The target is a DUF4911 domain-containing protein from Humidesulfovibrio: MRSVRMYVRLPRAQVALFRFLLEACEGLALFTSLGSDADGREVLCLRCAPGAEAELRAFLSRARGECGAEMLGCGERCAAPARR

The starting design is a 71-residue helical minibinder: NLLERLIKRAKSFTEEEISEMSLRNVPIMIPAFIKVLKRLIKKLGKEEALRLFKEFMKVMKEIEKKIKARQ

Predicted structure:
């Protein structure tokens, strides 16, 4: 299955809010927690359909302000790195 | 439906999760719920949409009370 993966980091305390907001965008993306780093920040792997990437990026822009969500590895994708 | 799932999610916040929230989180969750409600109101009808909104607001008031009691 073709999917887009994005990685985000946010305060562990804000993961519950982030999950609520993402679920309000029905079917936009799924996430898996990859664990906390030494600073108590949670790292999430988000997956969405290729057609949803623009919407997911817009969601993450809002989540940066609302939840402190920070995208990691800007411009890199597991599914897209055939270039770059 | 999606509104019922969101209400269930809000009810499922643990005491630990709520203890880490701030009052700013509440006004973020409410508009997100309303956006979904507006999208679904035609399918649900006004009475069901109002019932679900009232249920959600009851949950949000309970969360807000717990946050304020901690401060």
């Amino acid at each position: 299955m073709r999917s887009v993966r994005m990685y985000v980091r946010l305060p562990r305390a804000q993961v519950a809010l982030f999950r609520f907001l993402l679920e309000a965008c029905e079917g936009l993306a799924l996430f898996t927690s990859l664990g906390s780093d030494a600073d108590g920040r949670e790292v999430l792997c988000l997956r969405c359909a290729p057609g949803a990437e623009a919407e997911l990026r817009a969601f993450l822009s809002r989540a940066r302000g609302e939840c402190g969500a920070e995208m990691l590895g800007c411009g890199e994708r597991c599914a897209a790195p055939a270039r770059r | 439906n999606l509104l019922e799932r969101l209400i269930k999610r809000a009810k499922s916040f643990t005491e630990e999760e709520i203890s880490e929230m701030s009052l700013r989180n509440v006004p973020i969750m409410i508009p997100a719920f309303i956006k979904v409600l507006k999208r679904l109101i035609k399918k649900l009808g006004k009475e069901e949409a109002l019932r679900l909104f009232k249920e959600f607001m009851k949950v949000m008031k309970e969360i807000e009370k717990k946050i304020k009691a901690r401060q």

The target's site is mostly helical, with nonpolar Ala13, Ala16, Leu17, Phe20, Leu21 and Ala24 among polar and charged residues such as Gln14, Arg19, Glu23, Glu26 and Glu66. All structures and binding outcomes here are computed, not measured.

If the starting design acquires Ala10Asn, which way does binding move? Sharply downward, the prediction says. In the binder's first helix, Ala10 only grazes target Phe20, yet with asparagine no reliable complex emerges. A larger, polar group probably fits badly beside that ring.

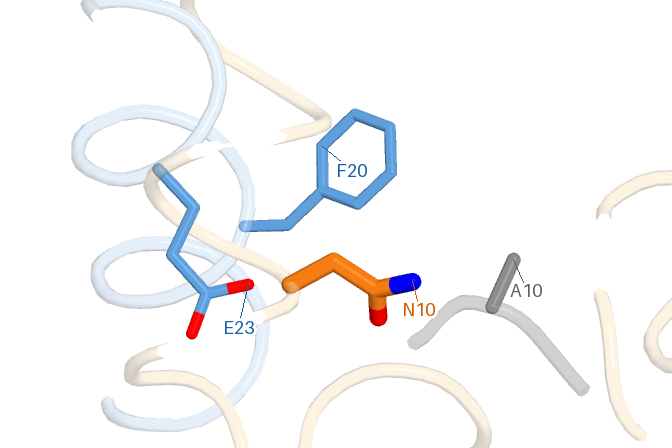
Ala10Asn near target Phe20 and Glu23, with the old side chain gray, the new orange and target residues blue. Each close-up shows one of several predicted models, with close polar atoms joined by dashes; some don't hold up in repeat predictions, and the text doesn't count them.

Does a variant with Leu6Met, Ala10Val, Glu17Met and Arg39Lys lose or gain affinity? It is predicted to lose a great deal. Binder Leu6 originally rests against target Phe20, Glu23 and Ala24. Reshaping it and nearby Ala10 may spoil that fit, but without a dependable pose, no single swap can be blamed.

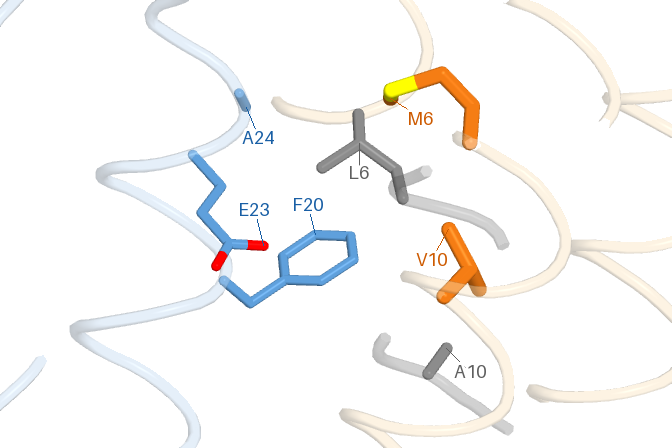
Leu6Met and Ala10Val near target Phe20, Glu23 and Ala24.

Does binding survive Ala10Phe intact? No, it is predicted to weaken. The new ring packs against target Phe20, but binder Arg9 loses its contact there, and polar contacts gained elsewhere do not compensate. Position 10 seems to prefer a small side chain.

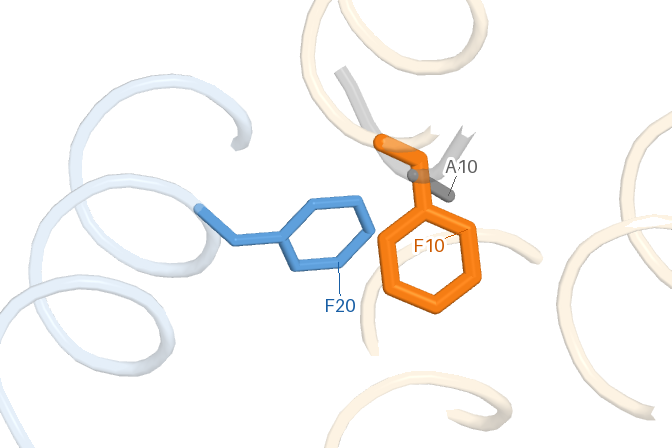
Ala10Phe beside target Phe20.

How does the Phe13Asp variant bind compared with the working design, still the starting sequence? Far more weakly, by prediction. The binder's loop residue Phe13 covers target Ala16, whereas aspartate yields no convincing placement. A charge is probably a poor replacement on this nonpolar patch.

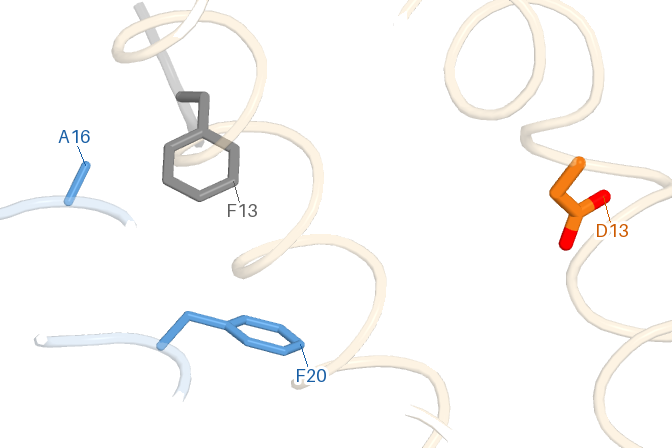
Phe13Asp near target Ala16 and Phe20.

Would Ala69Glu be expected to raise or lower binding? Neither; predicted binding stays about the same. This position in the binder's fourth helix makes no lasting target contact with either side chain, and the swap is not kept.

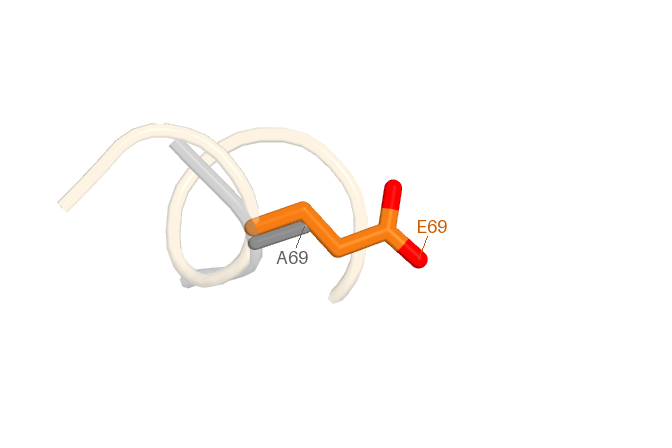
Ala69Glu, with no target residue close enough to draw.

Suppose the working design acquires Glu20Leu, Met29Trp and Ala32Trp: where does binding go? Steeply downward, in the prediction. Binder Met29 normally lies against target Leu17 and Phe20, while binder Ala32 skims the surface nearby. Two tryptophans may overcrowd this area, though the variant has no trustworthy pose to confirm it.

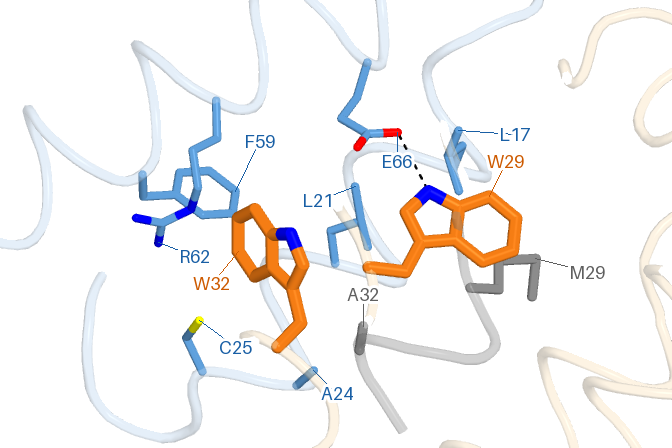
Ala32Trp and Met29Trp with target residues including Leu17, Leu21, Ala24 and Glu66.

Can you tell whether combining Leu2Gln, Leu6Ile, Arg9Glu and Glu17Ser loses or gains affinity? Computed affinity falls heavily, and the docking becomes uncertain. Binder Arg9 starts in a salt bridge with target Glu23, so glutamate could bring repulsion, although the other swaps also alter contacting residues.

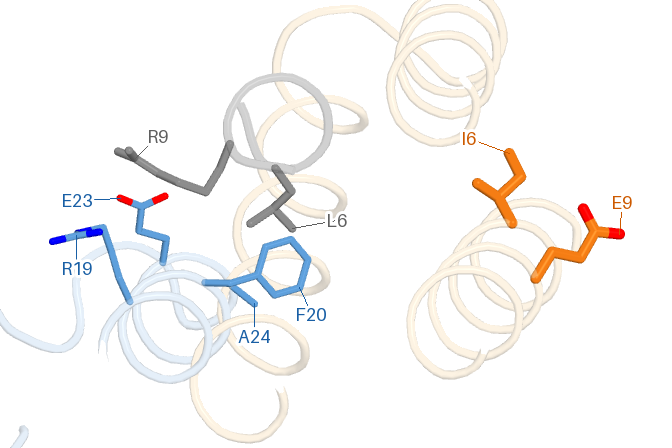
Arg9Glu and Leu6Ile near target Arg19, Phe20, Glu23 and Ala24.

Does binding survive Arg9Thr, Asn25Ser and Lys54Asn together? Yes, and it is predicted to improve, so this becomes the working design. Binder Thr9 still touches target Phe20 and trades the salt bridge to Glu23 for a hydrogen bond. Target Arg19 loses a positive neighbor and pairs with binder Glu17. Binder Ser25 keeps the contact with target Leu17, while position 54 has no steady partner. Which swap helps is unresolved.

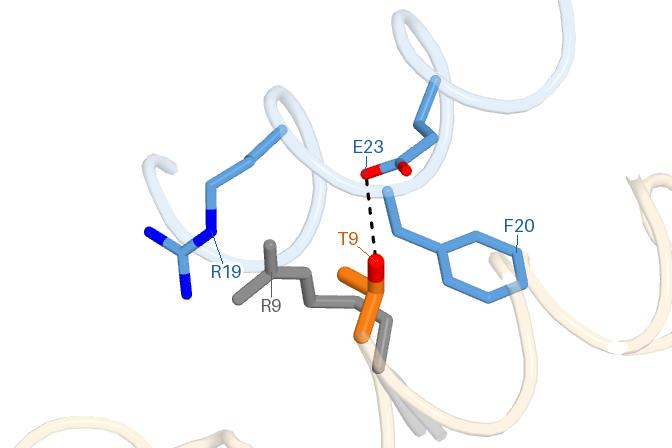
Arg9Thr beside target Arg19, Phe20 and Glu23.

How does a variant with Leu6Ala, Glu17Lys and Met29Arg compare? It is predicted to bind much more weakly, with no settled pose. Each swap is suspect: alanine shrinks a packing side chain, lysine replaces the acidic partner of target Arg19, and arginine brings charge toward target Leu17 and Phe20.

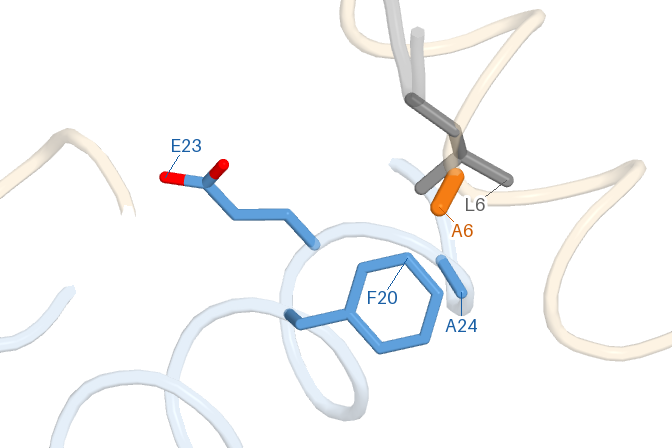
Leu6Ala with target Phe20, Glu23 and Ala24.

Should Glu20Asn raise or lower binding? Neither, according to the prediction, and it is set aside. Both side chains lean on target Ala13 from the binder's second helix, suggesting that the charge matters little here.

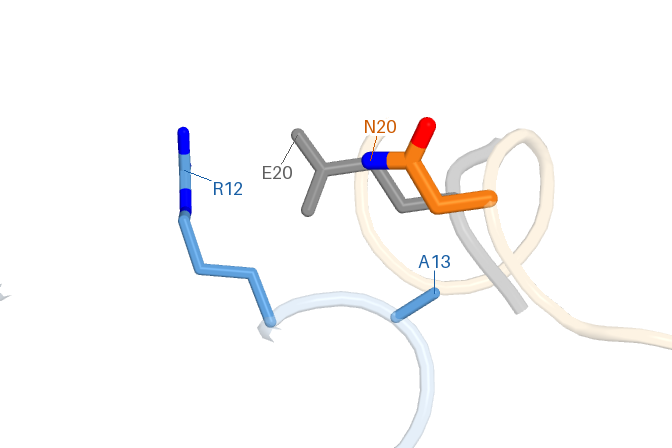
Glu20Asn beside target Arg12 and Ala13.

If the working design takes on Leu2Ala, Leu6Phe, Val36His and Phe56Trp, which way does binding move? Far downward, by computation, leaving no credible arrangement. Binder Leu6 and Phe56 both meet target Phe20, so enlarging them may crowd it. The other swaps could also disturb packing at target Glu26 and Ala24.

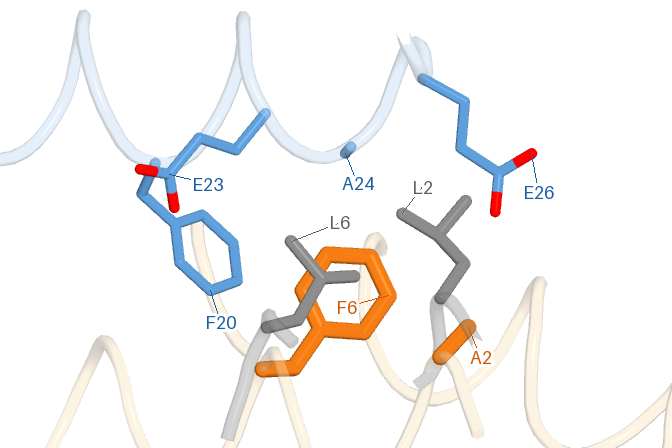
Leu6Phe and Leu2Ala with target Phe20, Glu23, Ala24 and Glu26.

Is affinity lost or gained with Thr9Arg, Arg24Glu and Leu37Met? Neither is predicted, and the working design stands. Binder Arg9 regains its salt bridge to target Glu23, while binder position 24 loses a hydrogen bond to the backbone of target Glu66. These effects may cancel or simply be small. Binder position 37 has no steady contact either way.

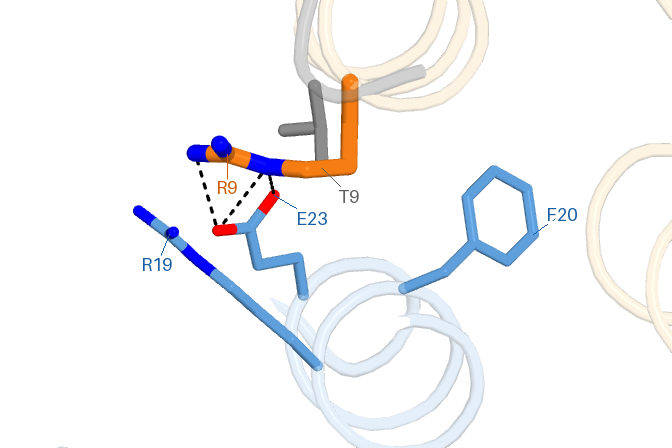
Thr9Arg with target Arg19, Phe20 and Glu23.

Does binding survive Thr9Arg alone? Yes, intact in the prediction but no better, so threonine stays. Arginine pairs with target Glu23 but approaches target Arg19, whose salt bridge to binder Glu17 disappears. This apparently even trade suggests that threonine alone does not explain the earlier gain.

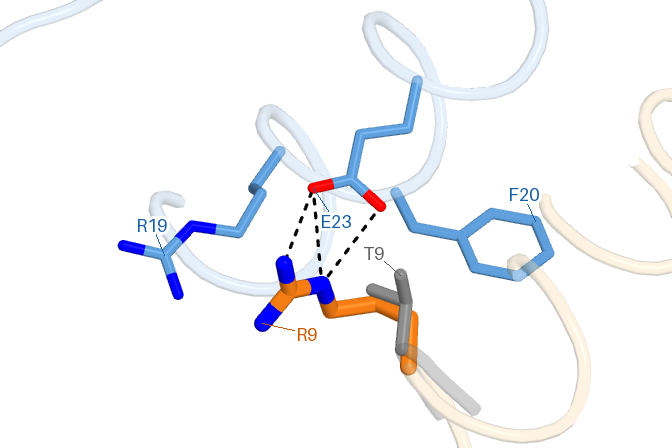
Thr9Arg beside target Arg19, Phe20 and Glu23.

How does the Ile28Met variant bind compared with the working design? More weakly, as modelled. From the binder's third helix, Ile28 reaches target Leu17, Leu21 and Glu66. Methionine misses Leu21, and binder Thr9, Glu20 and Ser25 also lose packing. The branched isoleucine may seat the whole interface better than a flexible chain.

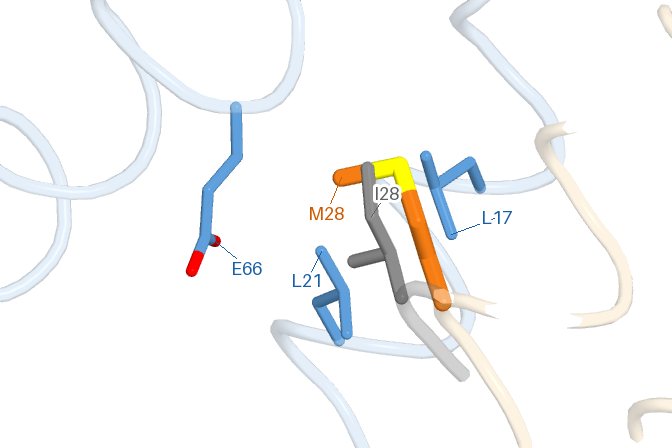
Ile28Met among target Leu17, Leu21 and Glu66.

Would you expect Pro27Lys to raise or lower binding? It raises predicted binding and is carried forward. Neither residue holds a target contact, but binder Phe13 now reaches target Phe20. Removing proline may relax the third helix and adjust the fit indirectly.

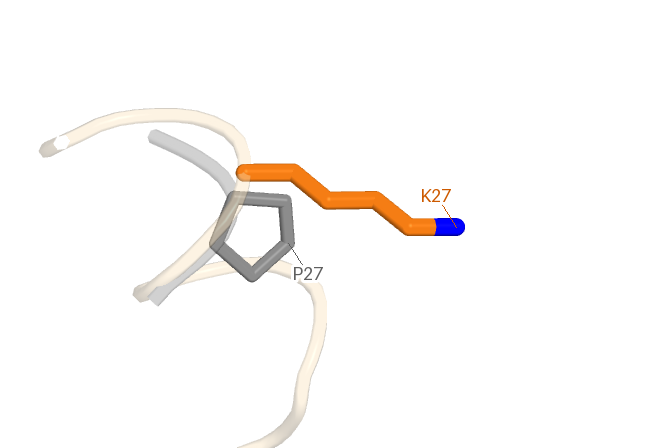
Pro27Lys, with no target residue near enough to show.

If the new working design acquires Phe13Asn, where does binding head? Downward, the prediction indicates. Asparagine hydrogen-bonds to target Arg19 but gives up the ring's packing on target Ala16 and Phe20. Together with the aspartate result, this suggests that nonpolar coverage matters more here than a polar partner.

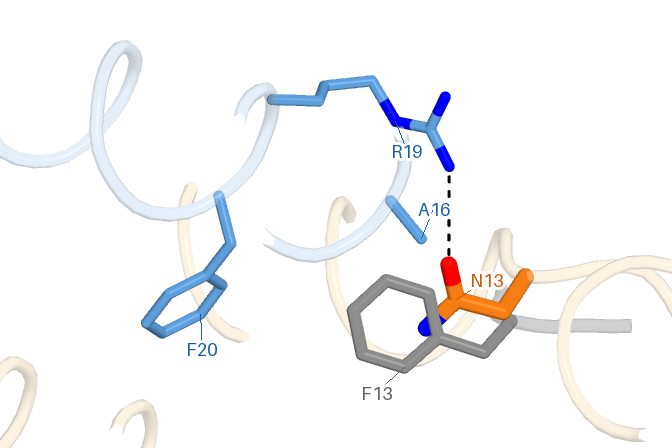
Phe13Asn beside target Ala16, Arg19 and Phe20.

Does the Ser25Asn variant lose or gain affinity? It gains predicted affinity, and this return to the original residue is kept. Asparagine still rests on target Leu17 and adds a hydrogen bond to target Gln14, plausibly because its amide reaches farther than serine's hydroxyl.

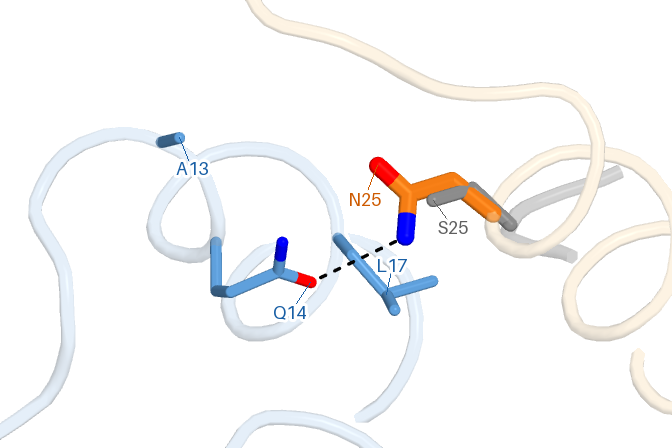
Ser25Asn near target Ala13, Gln14 and Leu17.

Does binding come through Thr9Arg, Pro31Lys, Val59Lys and Ala69Glu intact? Yes, and the prediction improves, so all four are retained. Binder Arg9 recovers its salt bridge to target Glu23 and packs along target Arg19 and Phe20. The other positions have no steady target contact. Thr9Arg and Ala69Glu each look neutral alone in earlier designs, so losing another helix proline may help, but no variant isolates it.

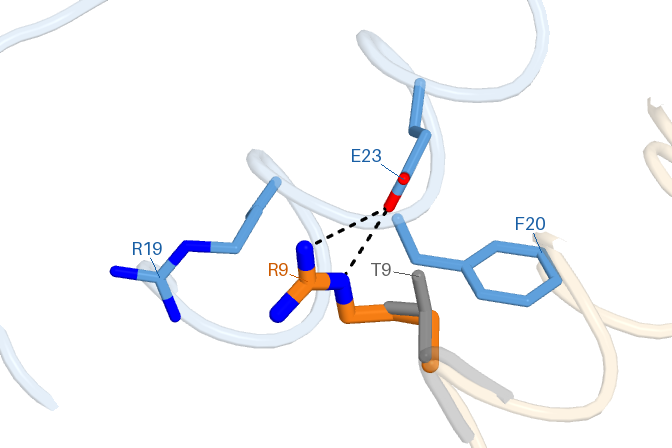
Thr9Arg near target Arg19, Phe20 and Glu23.

How does a variant carrying Ala10Arg, Glu17Lys, Glu20Gln and Arg39Gln bind? Far more weakly than the working design, by prediction, and without a reliable pose. Arginine puts bulk and charge near target Phe20, and lysine may repel target Arg19, though their effects cannot be separated from the rest.

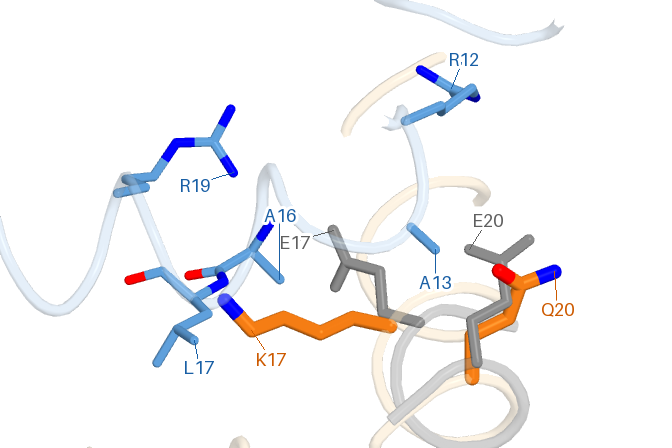
Glu17Lys and Glu20Gln near target Arg12, Ala13, Ala16, Leu17 and Arg19.

The best design overall is the working design that remains: NLLERLIKRAKSFTEEEISEMSLRNVKIMIKAFIKVLKRLIKKLGKEEALRLFNEFMKKMKEIEKKIKERQ

It differs from the start by Pro27Lys, Pro31Lys, Lys54Asn, Val59Lys and Ala69Glu, and is predicted to bind far better, with a confidently modelled interface. None of these residues steadily touches the target, so the benefit is probably indirect.

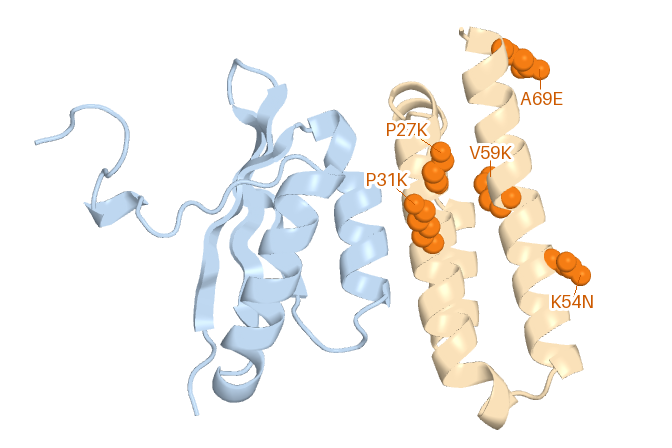
The final complex, with the target pale blue, the binder pale orange and side chains changed from the start as orange spheres.

For this target, the predictions favor a closely fitted nonpolar center. Binder Leu6, Phe13, Met29 and Phe56 gather around target Phe20, while branched Ile28 covers target Leu17 and Leu21. Binder position 10 does best as a small alanine. Around the edge, binder Asn25 offers an amide to target Gln14, binder Arg24 bonds to the target backbone at Gly65 and Glu66, and binder Arg5 and Arg9 pair with target Glu23. That edge has some latitude, since the binder tolerates threonine at 9 and asparagine at 20.

The predictions also favor designs without the third helix's prolines. They argue against enlarging binder position 10, making 13 polar or putting methionine at 28. Less certainly, because the swaps come in groups, they discourage reshaping Leu6, placing a positive charge at 17, or adding bulk or charge at 29.